Substitutions in an antibody Fv modelled against a bacterial pyrophosphokinase

The target was 2-amino-4-hydroxy-6-hydroxymethyldihydropteridine pyrophosphokinase from Xanthomonadales, and the starting design was an antibody Fv set against its C-terminal region. None of the binders was made or assayed; all structures and effects on binding are computed predictions.

Target sequence: MKTDTTTSLSEMSPRVLLMLGSNVDAEQQLDAAMRLLDGQFGVIQRSGRHWTPAAGSTDAPAYLNQAVVIRSKLDRVRLRERLRAVESQLGRRRPSPEPGLCPIDIDAVGRWLPEFEVWDTKSYTAQYAQLPLRDIAPEGI

Starting design: VH: EVQLLESGPGLVKPSQTLSLTCTVSGGSVSSLFYLWSWIRQHPGKGLEWIGYIFLKETTNYNPSLKSRVAMSVDTSKNQFSLTLSSVTAADTAVYYCARLYIFRGYFGIWGQGTLVTVSS VL: DIQMTQSPSSLSASVGDRVTIACRASQSINQWVNWYQQKPGKAPKLLIYAASNLHSGVPSRFSGSGSGTDFTLTISSVRPEDFATYFCQQAYSFPLTFGQGTKVDIK

Modelled complex:
């Protein structure tokens, strides 16, 4: 018999806020990233998708951005390694062979443990994050 | 009850630096949900967002003012501050500090405002 | 930068009148407009956020509507305390920008 105890332990893993972006085949890339993240961690919440201009560059295509909440017990360093593996699987290369093009970018922004803490203040306050964060935020905060 | 109060000189001479401090009471300047902002209102004109500071280090400034603006936080005094360098008469305005709610993009709490006049 | 243009710049109204103030954005901002009331010598006060949501403590005679580029603030029956200047503000992208204001005067 599968018990609530096993499910409860999995459900008690810390929530981690991710910010995803893509400016190349963006809908398909975000869909693929979502499947990989759901398979590896479990996606428990996601924002709508919102277009923003590429930061700083005048010629790069617009980004499609989405916030995602996953569960993970990994520390920040190990989580970043796993997220970079997902990026590589989806065609991200470092250094980029085509300046201004980003097939997928996945940033770990912060974590609830149980209080929210910000890991990446730049991502958390960036223009591209504002609308996705509004979709996820609890009412009345 | 969160309250904001501006303080600083009301008269500044051209080419000098305008300095203002906002004291936060009833809440923490280190909140993760608010962008601590400055907004000014020119005589007979509308409101202009100057910028915000988040925590001690993350700032975003209106491009129209970016070269002359700096902001800082003093967590021990629960204050955030604005400096505007090389002022001219065009910088005469009522200056407000305000608390921007990051998840809805609104200014829910404002200071009372302080008039700063730039005059020789 | 996103420009916010209010109309009219001023209007006169009698107590009990229905007042409508328009705000137009220079590009689509979805529902991300906020409205403020400012009385002389006072700071602005938030009335409406995200186009149509009443901020806590705001009387129900205030309402907002619109999406995209065209937004409206309505006072269904103006009261003496409503004679003030009203501002819209876009919350879609930085820099945050305000409309020029609409002054509502007593007739």
């Amino acid at each position: 018999m599968k018990t609530d105890t096993t499910t409860s332990l999995s459900e008690m893993s810390p929530r981690v806020l991710l910010m995803l972006g893509s400016n190349v085949d963006a809908e398909q890339q975000l869909d693929a990233a979502m499947r990989l993240l759901d398979g590896q961690f479990g996606v428990i919440q996601r924002s709508g998708r919102h277009w923003t201009p590429a930061a700083g560059s005048t010629d790069a295509p617009a980004y499609l951005n989405q916030a995602v909440v996953i569960r993970s017990k990994l520390d920040r360093v190990r989580l970043r390694e796993r997220l970079r593996a997902v990026e590589s699987q989806l065609g991200r290369r470092r250094p980029s062979p085509e300046p201004g093009l980003c097939p997928i970018d996945i940033d770990a922004v912060g974590r609830w443990l149980p209080e929210f803490e910000v890991w990446d203040t730049k991502s958390y306050t960036a223009q591209y994050a504002q609308l996705p964060l509004r979709d996820i935020a609890p009412e009345g905060i | 009850e969160v309250q904001l109060l501006e303080s600083g000189p009301g008269l500044v001479k051209p080419s000098q630096t305008l300095s203002l401090t906002c004291t936060v009471s009833g809440g923490s300047v280190s909140s993760l949900f608010y962008l601590w902002s400055w907004i000014r209102q020119h005589p007979g004109k509308g409101l202009e967002w100057i910028g915000y500071i988040f925590l001690k280090e993350t700032t975003n400034y209106n491009p129209s003012l970016k070269s002359r603006v700096a902001m800082s936080v003093d967590t021990s005094k629960n204050q955030f501050s604005l400096t505007l360098s090389s002022v001219t008469a065009a910088d005469t305005a009522v200056y407000y500090c305000a608390r921007l709610y990051i998840f809805r993009g609104y200014f829910g709490i404002w200071g009372q405002g302080t008039l700063v006049t730039v005059s020789s | 930068d996103i420009q916010m243009t209010q109309s009219p710049s001023s209007l006169s109204a009698s107590v009990g009148d229905r007042v409508t103030i328009a705000c137009r954005a220079s590009q689509s901002i979805n529902q991300w407009v906020n409205w403020y009331q400012q009385k002389p010598g006072k700071a602005p006060k938030l009335l409406i956020y995200a186009a149509s949501n009443l901020h806590s403590g705001v009387p129900s005679r205030f309402s907002g509507s619109g999406s995209g580029t065209d937004f409206t603030l309505t006072i269904s029956s103006v009261r003496p305390e409503d004679f003030a200047t009203y501002f819209c503000q876009q919350a879609y992208s930085f820099p945050l920008t305000f409309g020029q204001g609409t002054k509502v005067d007593i007739k």

Binder residues carry the prefix H: or L: for the heavy or light chain, and target residues have none. Numbering runs sequentially along each chain and follows no antibody scheme.

In CDR-H1, H:Leu32 lay against Phe116 and Val118 and made a backbone hydrogen bond to Tyr124, while H:Phe33 touched Ile141. CDR-H2 covered the helical residues Thr121, Tyr124 and Thr125. CDR-H3 reached Tyr124, Leu133, Ala137 and Ile141, and H:Arg104 formed a salt bridge with Glu139. The light chain met Gln127, Gln130, Leu131 and Arg134. Each trial was built on, and compared with, the current lead, meaning the best design up to that point.

Trial 1 made the substitution H:I102L in CDR-H3, where the isoleucine rested against Tyr124. Predicted binding was essentially unchanged, and the starting design remained the lead. Leucine made the same contact, which suggests that the tyrosine ring could accept either shape of aliphatic side chain.

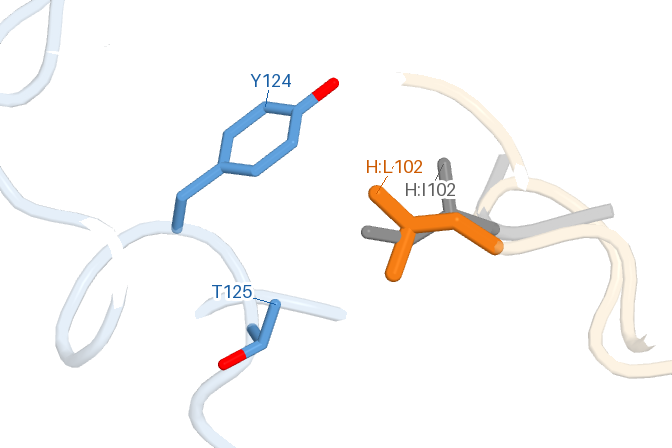
H:I102L beside Tyr124 and Thr125, with the old side chain in gray, the new one in orange and target residues in blue. Only one of the repeated predictions is pictured each time, with dashes for its possible hydrogen bonds; the text follows the consensus of the predictions, so the two can differ.

Trial 2 combined H:F54M, L:A91V and L:Y92R. H:Phe54 had covered Thr121, Tyr124 and Thr125, the backbone of L:Ala91 had hydrogen-bonded to Arg134, and L:Tyr92 had leaned on Leu131. Predicted affinity decreased sharply, and the variant was dropped. It could not be placed reliably on the target, so its contacts were unknown. Removing two aromatic rings may have cost packing, and the new arginine may have been repelled by Arg134, but no single substitution could be blamed.

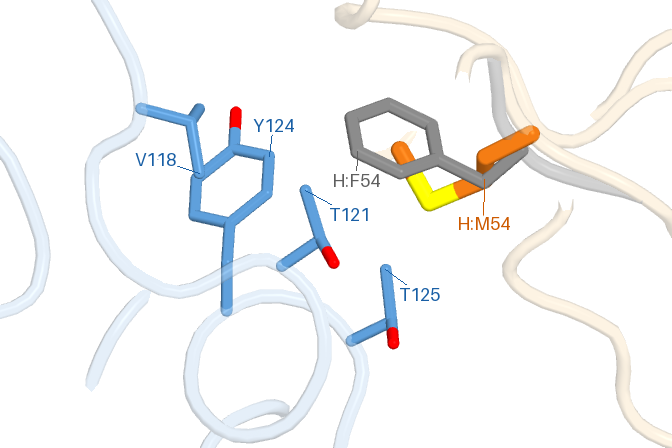
H:F54M with Val118, Thr121, Tyr124 and Thr125, the variant laid onto the earlier design's pose.

Trial 3 introduced H:L55Y at a CDR-H2 position that only grazed Thr121. This was predicted to impair binding severely and was not kept. No dependable binding geometry emerged, and the leucine's faint contact did not explain so large a loss. The longer, rigid tyrosine may have crowded the site or disturbed the loop.

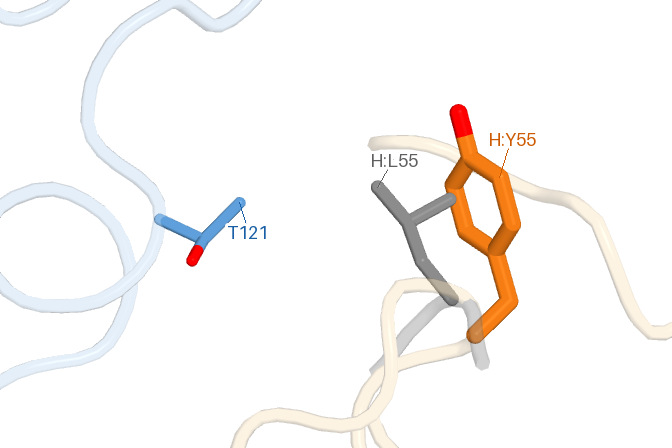
H:L55Y next to Thr121.

Trial 4 paired H:L35T with H:Y101L. H:Leu35 had just reached Thr125, and H:Tyr101 had lain against Ile141. The pair underperformed in silico by a wide margin and was set aside. The model of the complex was too uncertain to interpret. Both side chains became smaller, which could have loosened packing at the base of the heavy-chain loops.

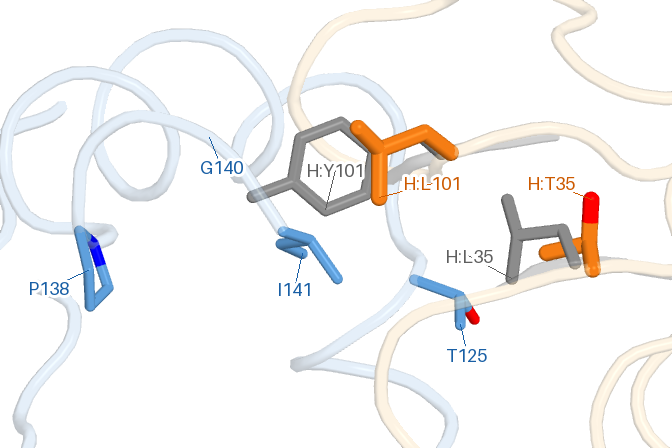
H:Y101L and H:L35T with Thr125, Pro138, Gly140 and Ile141.

Trial 5 brought together H:L32I, H:Y52D and H:Y101N. H:Leu32 had contacted Phe116, Val118 and Tyr124, H:Tyr52 had hydrogen-bonded to the backbone of Thr125, and H:Tyr101 had touched Ile141. Predicted binding stayed about level, so the lead stood. H:Ile32 kept the leucine's contacts, H:Asp52 found no stable partner, and H:Asn101 only brushed Ile141. H:Phe103 gained packing on Tyr124, while the Glu139 salt bridge, the H:Thr58 contact with Thr125 and the backbone hydrogen bond from L:Phe94 to Gln127 disappeared. Either those lost interactions contributed little or other changes offset them.

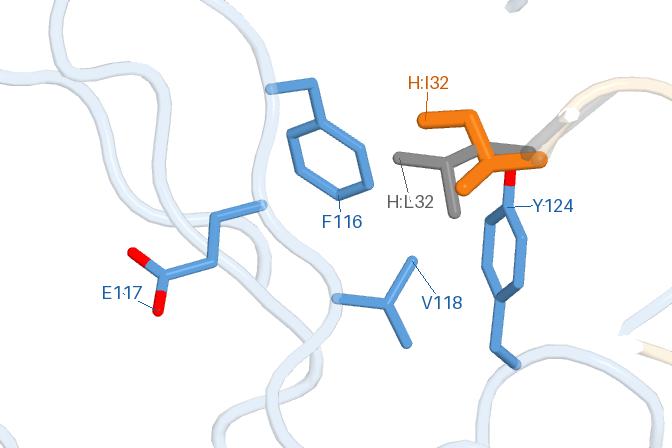
H:L32I with Phe116, Glu117, Val118 and Tyr124.

Trial 6 tested H:Y101F alone, removing the hydroxyl from the ring that met Ile141. Predicted binding was reduced, and the tyrosine stayed. The variant had no well-defined position on the target. Since asparagine had been tolerated alongside other substitutions, a polar group may have been useful here in the starting design, although no hydrogen bond to the target supported that idea.

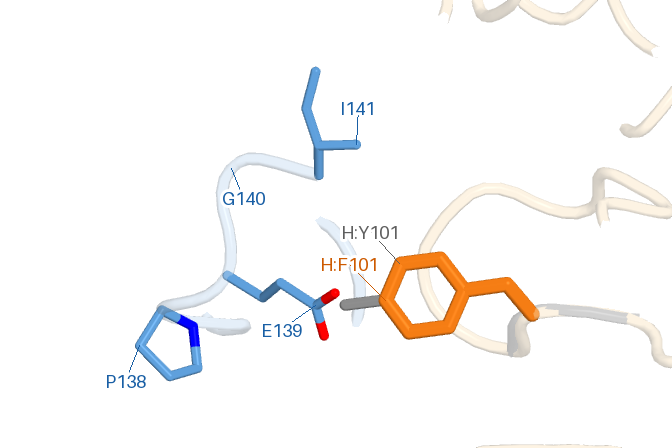
H:Y101F near Pro138, Glu139, Gly140 and Ile141.

Trial 7 joined H:L35V to H:Y101L, again replacing the residues that skimmed Thr125 and rested on Ile141. The combination was predicted to diminish binding greatly and was discarded. Once more the modelled complex was unreliable. Polar threonine and nonpolar valine at H:35 had fared alike, so polarity there seemed an unlikely cause. Both are short and branched, however, and both came with H:Leu101, leaving either position as a possible culprit.

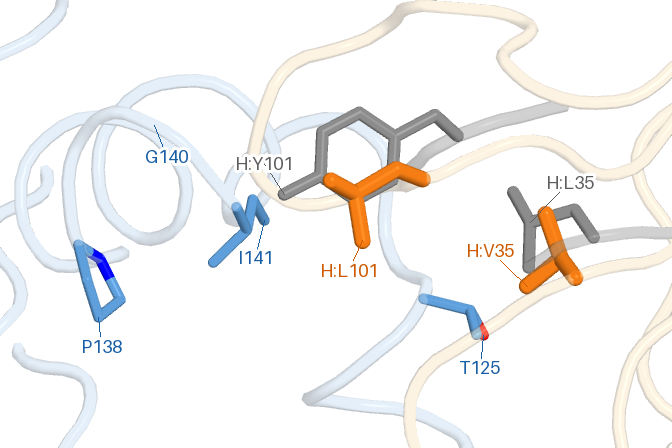
H:Y101L and H:L35V with Thr125, Pro138, Gly140 and Ile141.

Trial 8 made H:L32G, H:T58V and L:A91S. H:Leu32 had packed against Phe116 and Val118, H:Thr58 had hydrogen-bonded to Thr121 and touched Thr125, and L:Ala91 had bonded to Arg134 through its backbone. Predicted affinity increased greatly, and this variant became the current lead.

H:Gly32 retained the backbone hydrogen bond to Tyr124, and the leucine's former partners were taken over by other residues: H:Phe33 now met Phe116 and H:Phe54 met Val118. H:Val58 packed against Thr121, which gained a hydrogen bond from H:Glu57. L:Ser91 kept the bond to Arg134, while the Glu139 salt bridge was lost. Removing the leucine side chain plausibly let the aromatic rings settle onto the hydrophobic strand residues, but the gain could be credited only to the three substitutions together.

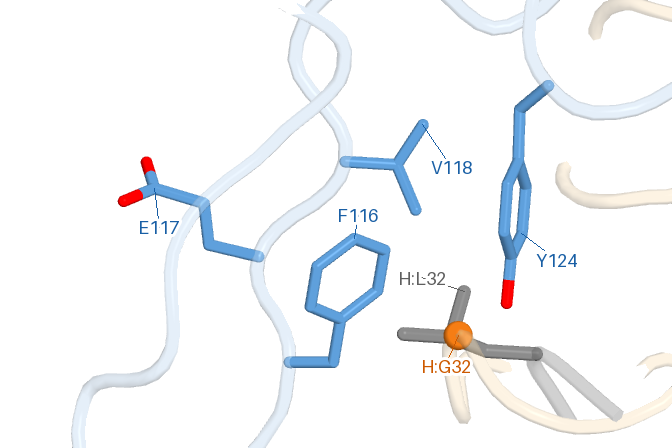
H:L32G with Phe116, Glu117, Val118 and Tyr124.

Trial 9 applied H:F33Y to the ring now lying against Phe116. Predicted binding was improved, and the tyrosine was carried forward. It kept that contact, reached Pro138 and Ile141, and formed a hydrogen bond with Trp112. Tyrosine probably suited this spot because it offered both an aromatic surface and a hydroxyl able to pair with a polar group on the tryptophan.

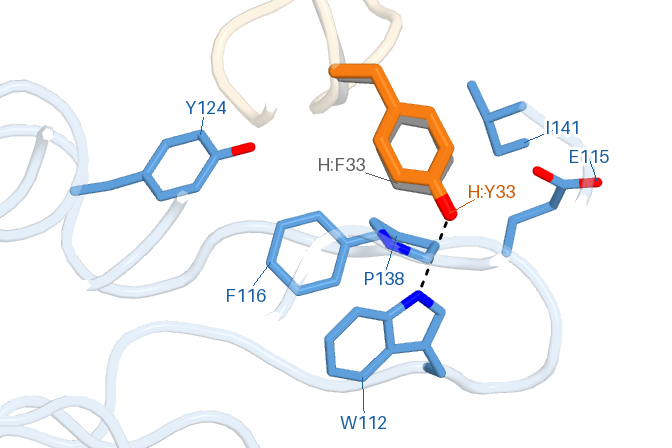
H:F33Y with Trp112, Phe116, Tyr124, Pro138 and Ile141.

Trial 10 combined H:S30L and H:G105L. The serine had no persistent contact with the target, and the glycine only just reached Arg134. The variant outperformed the current lead in silico and replaced it. H:Leu30 still had no stable partner, whereas H:Leu105 packed against Arg134. H:Leu55 replaced H:Phe54 on Val118, H:Val58 shifted from Thr121 to Thr125, and H:Tyr33 lost Ile141. Arginine's long aliphatic stem can support a leucine, which may have helped, but neither substitution was tried alone.

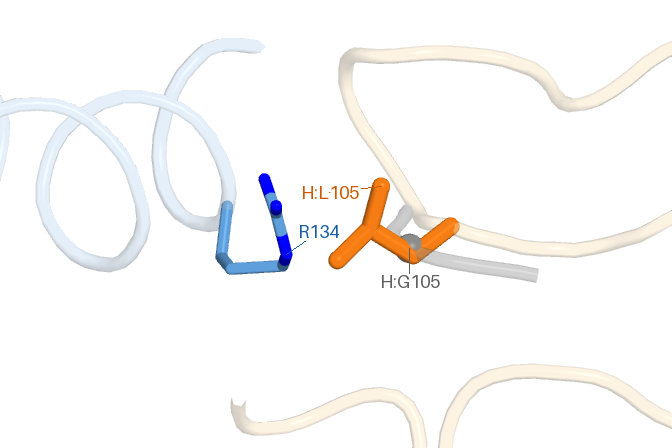
H:G105L beside Arg134.

Trial 11 placed L:S93L in CDR-L3, where the serine by then only skimmed Gln130. There was no appreciable change in predicted binding, and the serine was retained. Leucine made a similarly faint contact with Gln127. This polar edge of the site apparently offered little for a larger hydrophobic side chain to bury.

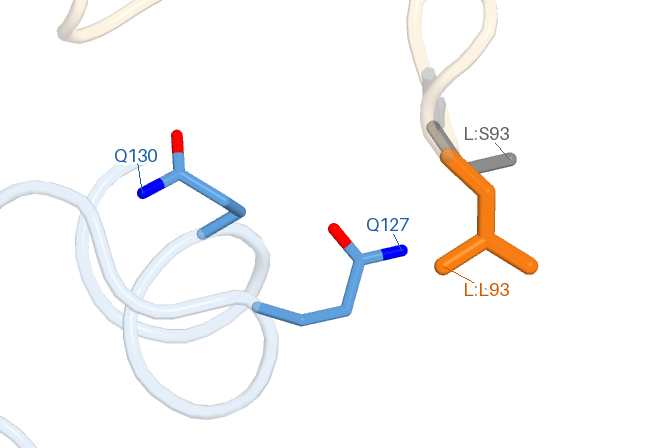
L:S93L near Gln127 and Gln130.

Trial 12 made the reversal H:Y33F, at the residue that hydrogen-bonded to Trp112 and lay on Phe116. Predicted affinity decreased, so the lead kept its tyrosine. Phenylalanine packed against both target residues but lacked the hydrogen bond, and the backbone bond from L:Ser91 to Arg134 vanished too. With trial 9, this isolated the benefit of the hydroxyl in two backgrounds, most likely through its bond to Trp112.

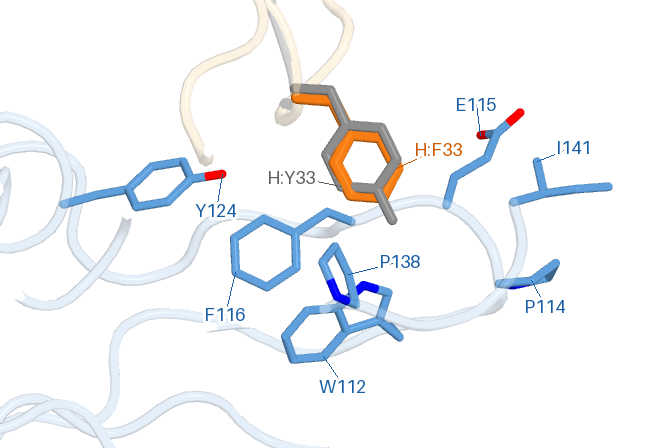
H:Y33F with Trp112, Phe116, Tyr124, Pro138 and Ile141.

Trial 13 paired H:Y101F with H:L105G. In the current lead, H:Tyr101 only brushed Pro138 and Glu139, while H:Leu105 rested on Arg134. Predicted binding was about the same, and neither substitution was adopted. H:Phe101 packed against Pro138, and H:Gly105 kept only a faint contact with Arg134. H:Ile102 gained Gln130, H:Phe103 gained Trp112, and Val118 passed from H:Leu55 back to H:Phe54. The new packing may have compensated for the missing leucine, or that leucine may have mattered little. The contrast with trial 6 suggested that the effect of phenylalanine at H:101 depended on its surroundings.

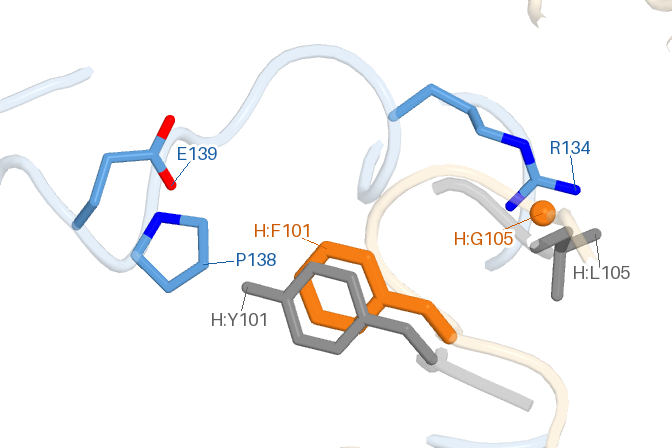
H:Y101F and H:L105G with Arg134, Pro138 and Glu139.

Trial 14 introduced H:F54S, H:F103D and L:W32E. H:Phe54 had covered Tyr124 and Thr125, and L:Trp32 had lain against Arg134. H:Phe103 had nestled among Leu17, Tyr124, Leu133, Ile136 and Pro138, with its backbone bonded to Arg134. The set was predicted to impair binding drastically and was rejected. No trustworthy model of the complex resulted. Putting a charged aspartate into a hydrophobic pocket was probably costly, and any attraction between glutamate and Arg134 apparently fell short of making up for the lost rings. The individual effects could not be separated.

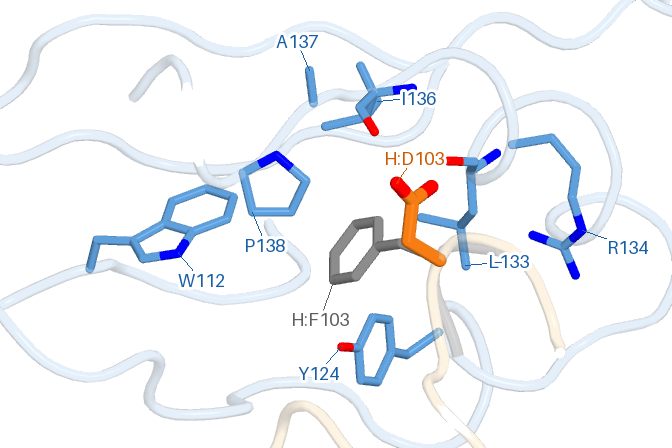
H:F103D with Trp112, Tyr124, Leu133, Arg134, Ile136 and Pro138, the variant laid onto the earlier design's pose.

The best design overall came from trial 10 and carried H:S30L, H:L32G, H:F33Y, H:T58V, H:G105L and L:A91S. It outperformed the starting design in silico by a large margin, and its interface was modelled with confidence.

Final design: VH: EVQLLESGPGLVKPSQTLSLTCTVSGGSVLSGYYLWSWIRQHPGKGLEWIGYIFLKEVTNYNPSLKSRVAMSVDTSKNQFSLTLSSVTAADTAVYYCARLYIFRLYFGIWGQGTLVTVSS VL: DIQMTQSPSSLSASVGDRVTIACRASQSINQWVNWYQQKPGKAPKLLIYAASNLHSGVPSRFSGSGSGTDFTLTISSVRPEDFATYFCQQSYSFPLTFGQGTKVDIK

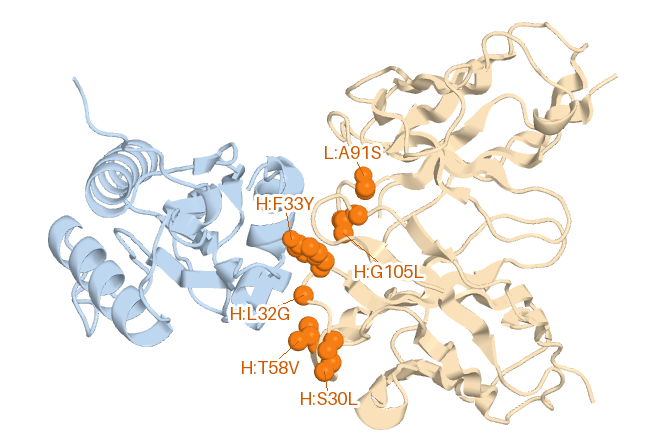
The final complex, with the target in pale blue, the binder in pale orange and the side chains that differ from the start as orange spheres.

For this target, the predictions favored hydrophobic packing around Tyr124 combined with backbone hydrogen bonds around Arg134. In the best model, H:Phe103 filled the pocket lined by Leu17, Tyr124, Leu133, Ile136 and Pro138, with the aliphatic H:Ile102 beside it. Arg134 was held by backbone hydrogen bonds involving H:Ile102, H:Phe103, H:Arg104 and L:Ser91, and flanked by L:Trp32 and H:Leu105. Nonpolar side chains at H:54, H:55 and H:58 covered Val118, Tyr124 and Thr125, while the rings of L:Tyr92 and L:Phe94 met Leu131 and Gln130. The clearest single preference was for tyrosine at H:33, packing on Phe116 and hydrogen-bonding to Trp112. Glycine at H:32, valine at H:58 and serine at L:91 were favored as a set.

The predictions argued against tyrosine at H:55 and against removing the H:33 hydroxyl. They also disfavored shortening H:Leu35 together with leucine at H:101, and replacing several interface aromatics at once, especially with charged residues. Extra hydrophobic bulk at L:93 brought no predicted benefit, and the salt bridge to Glu139 appeared dispensable.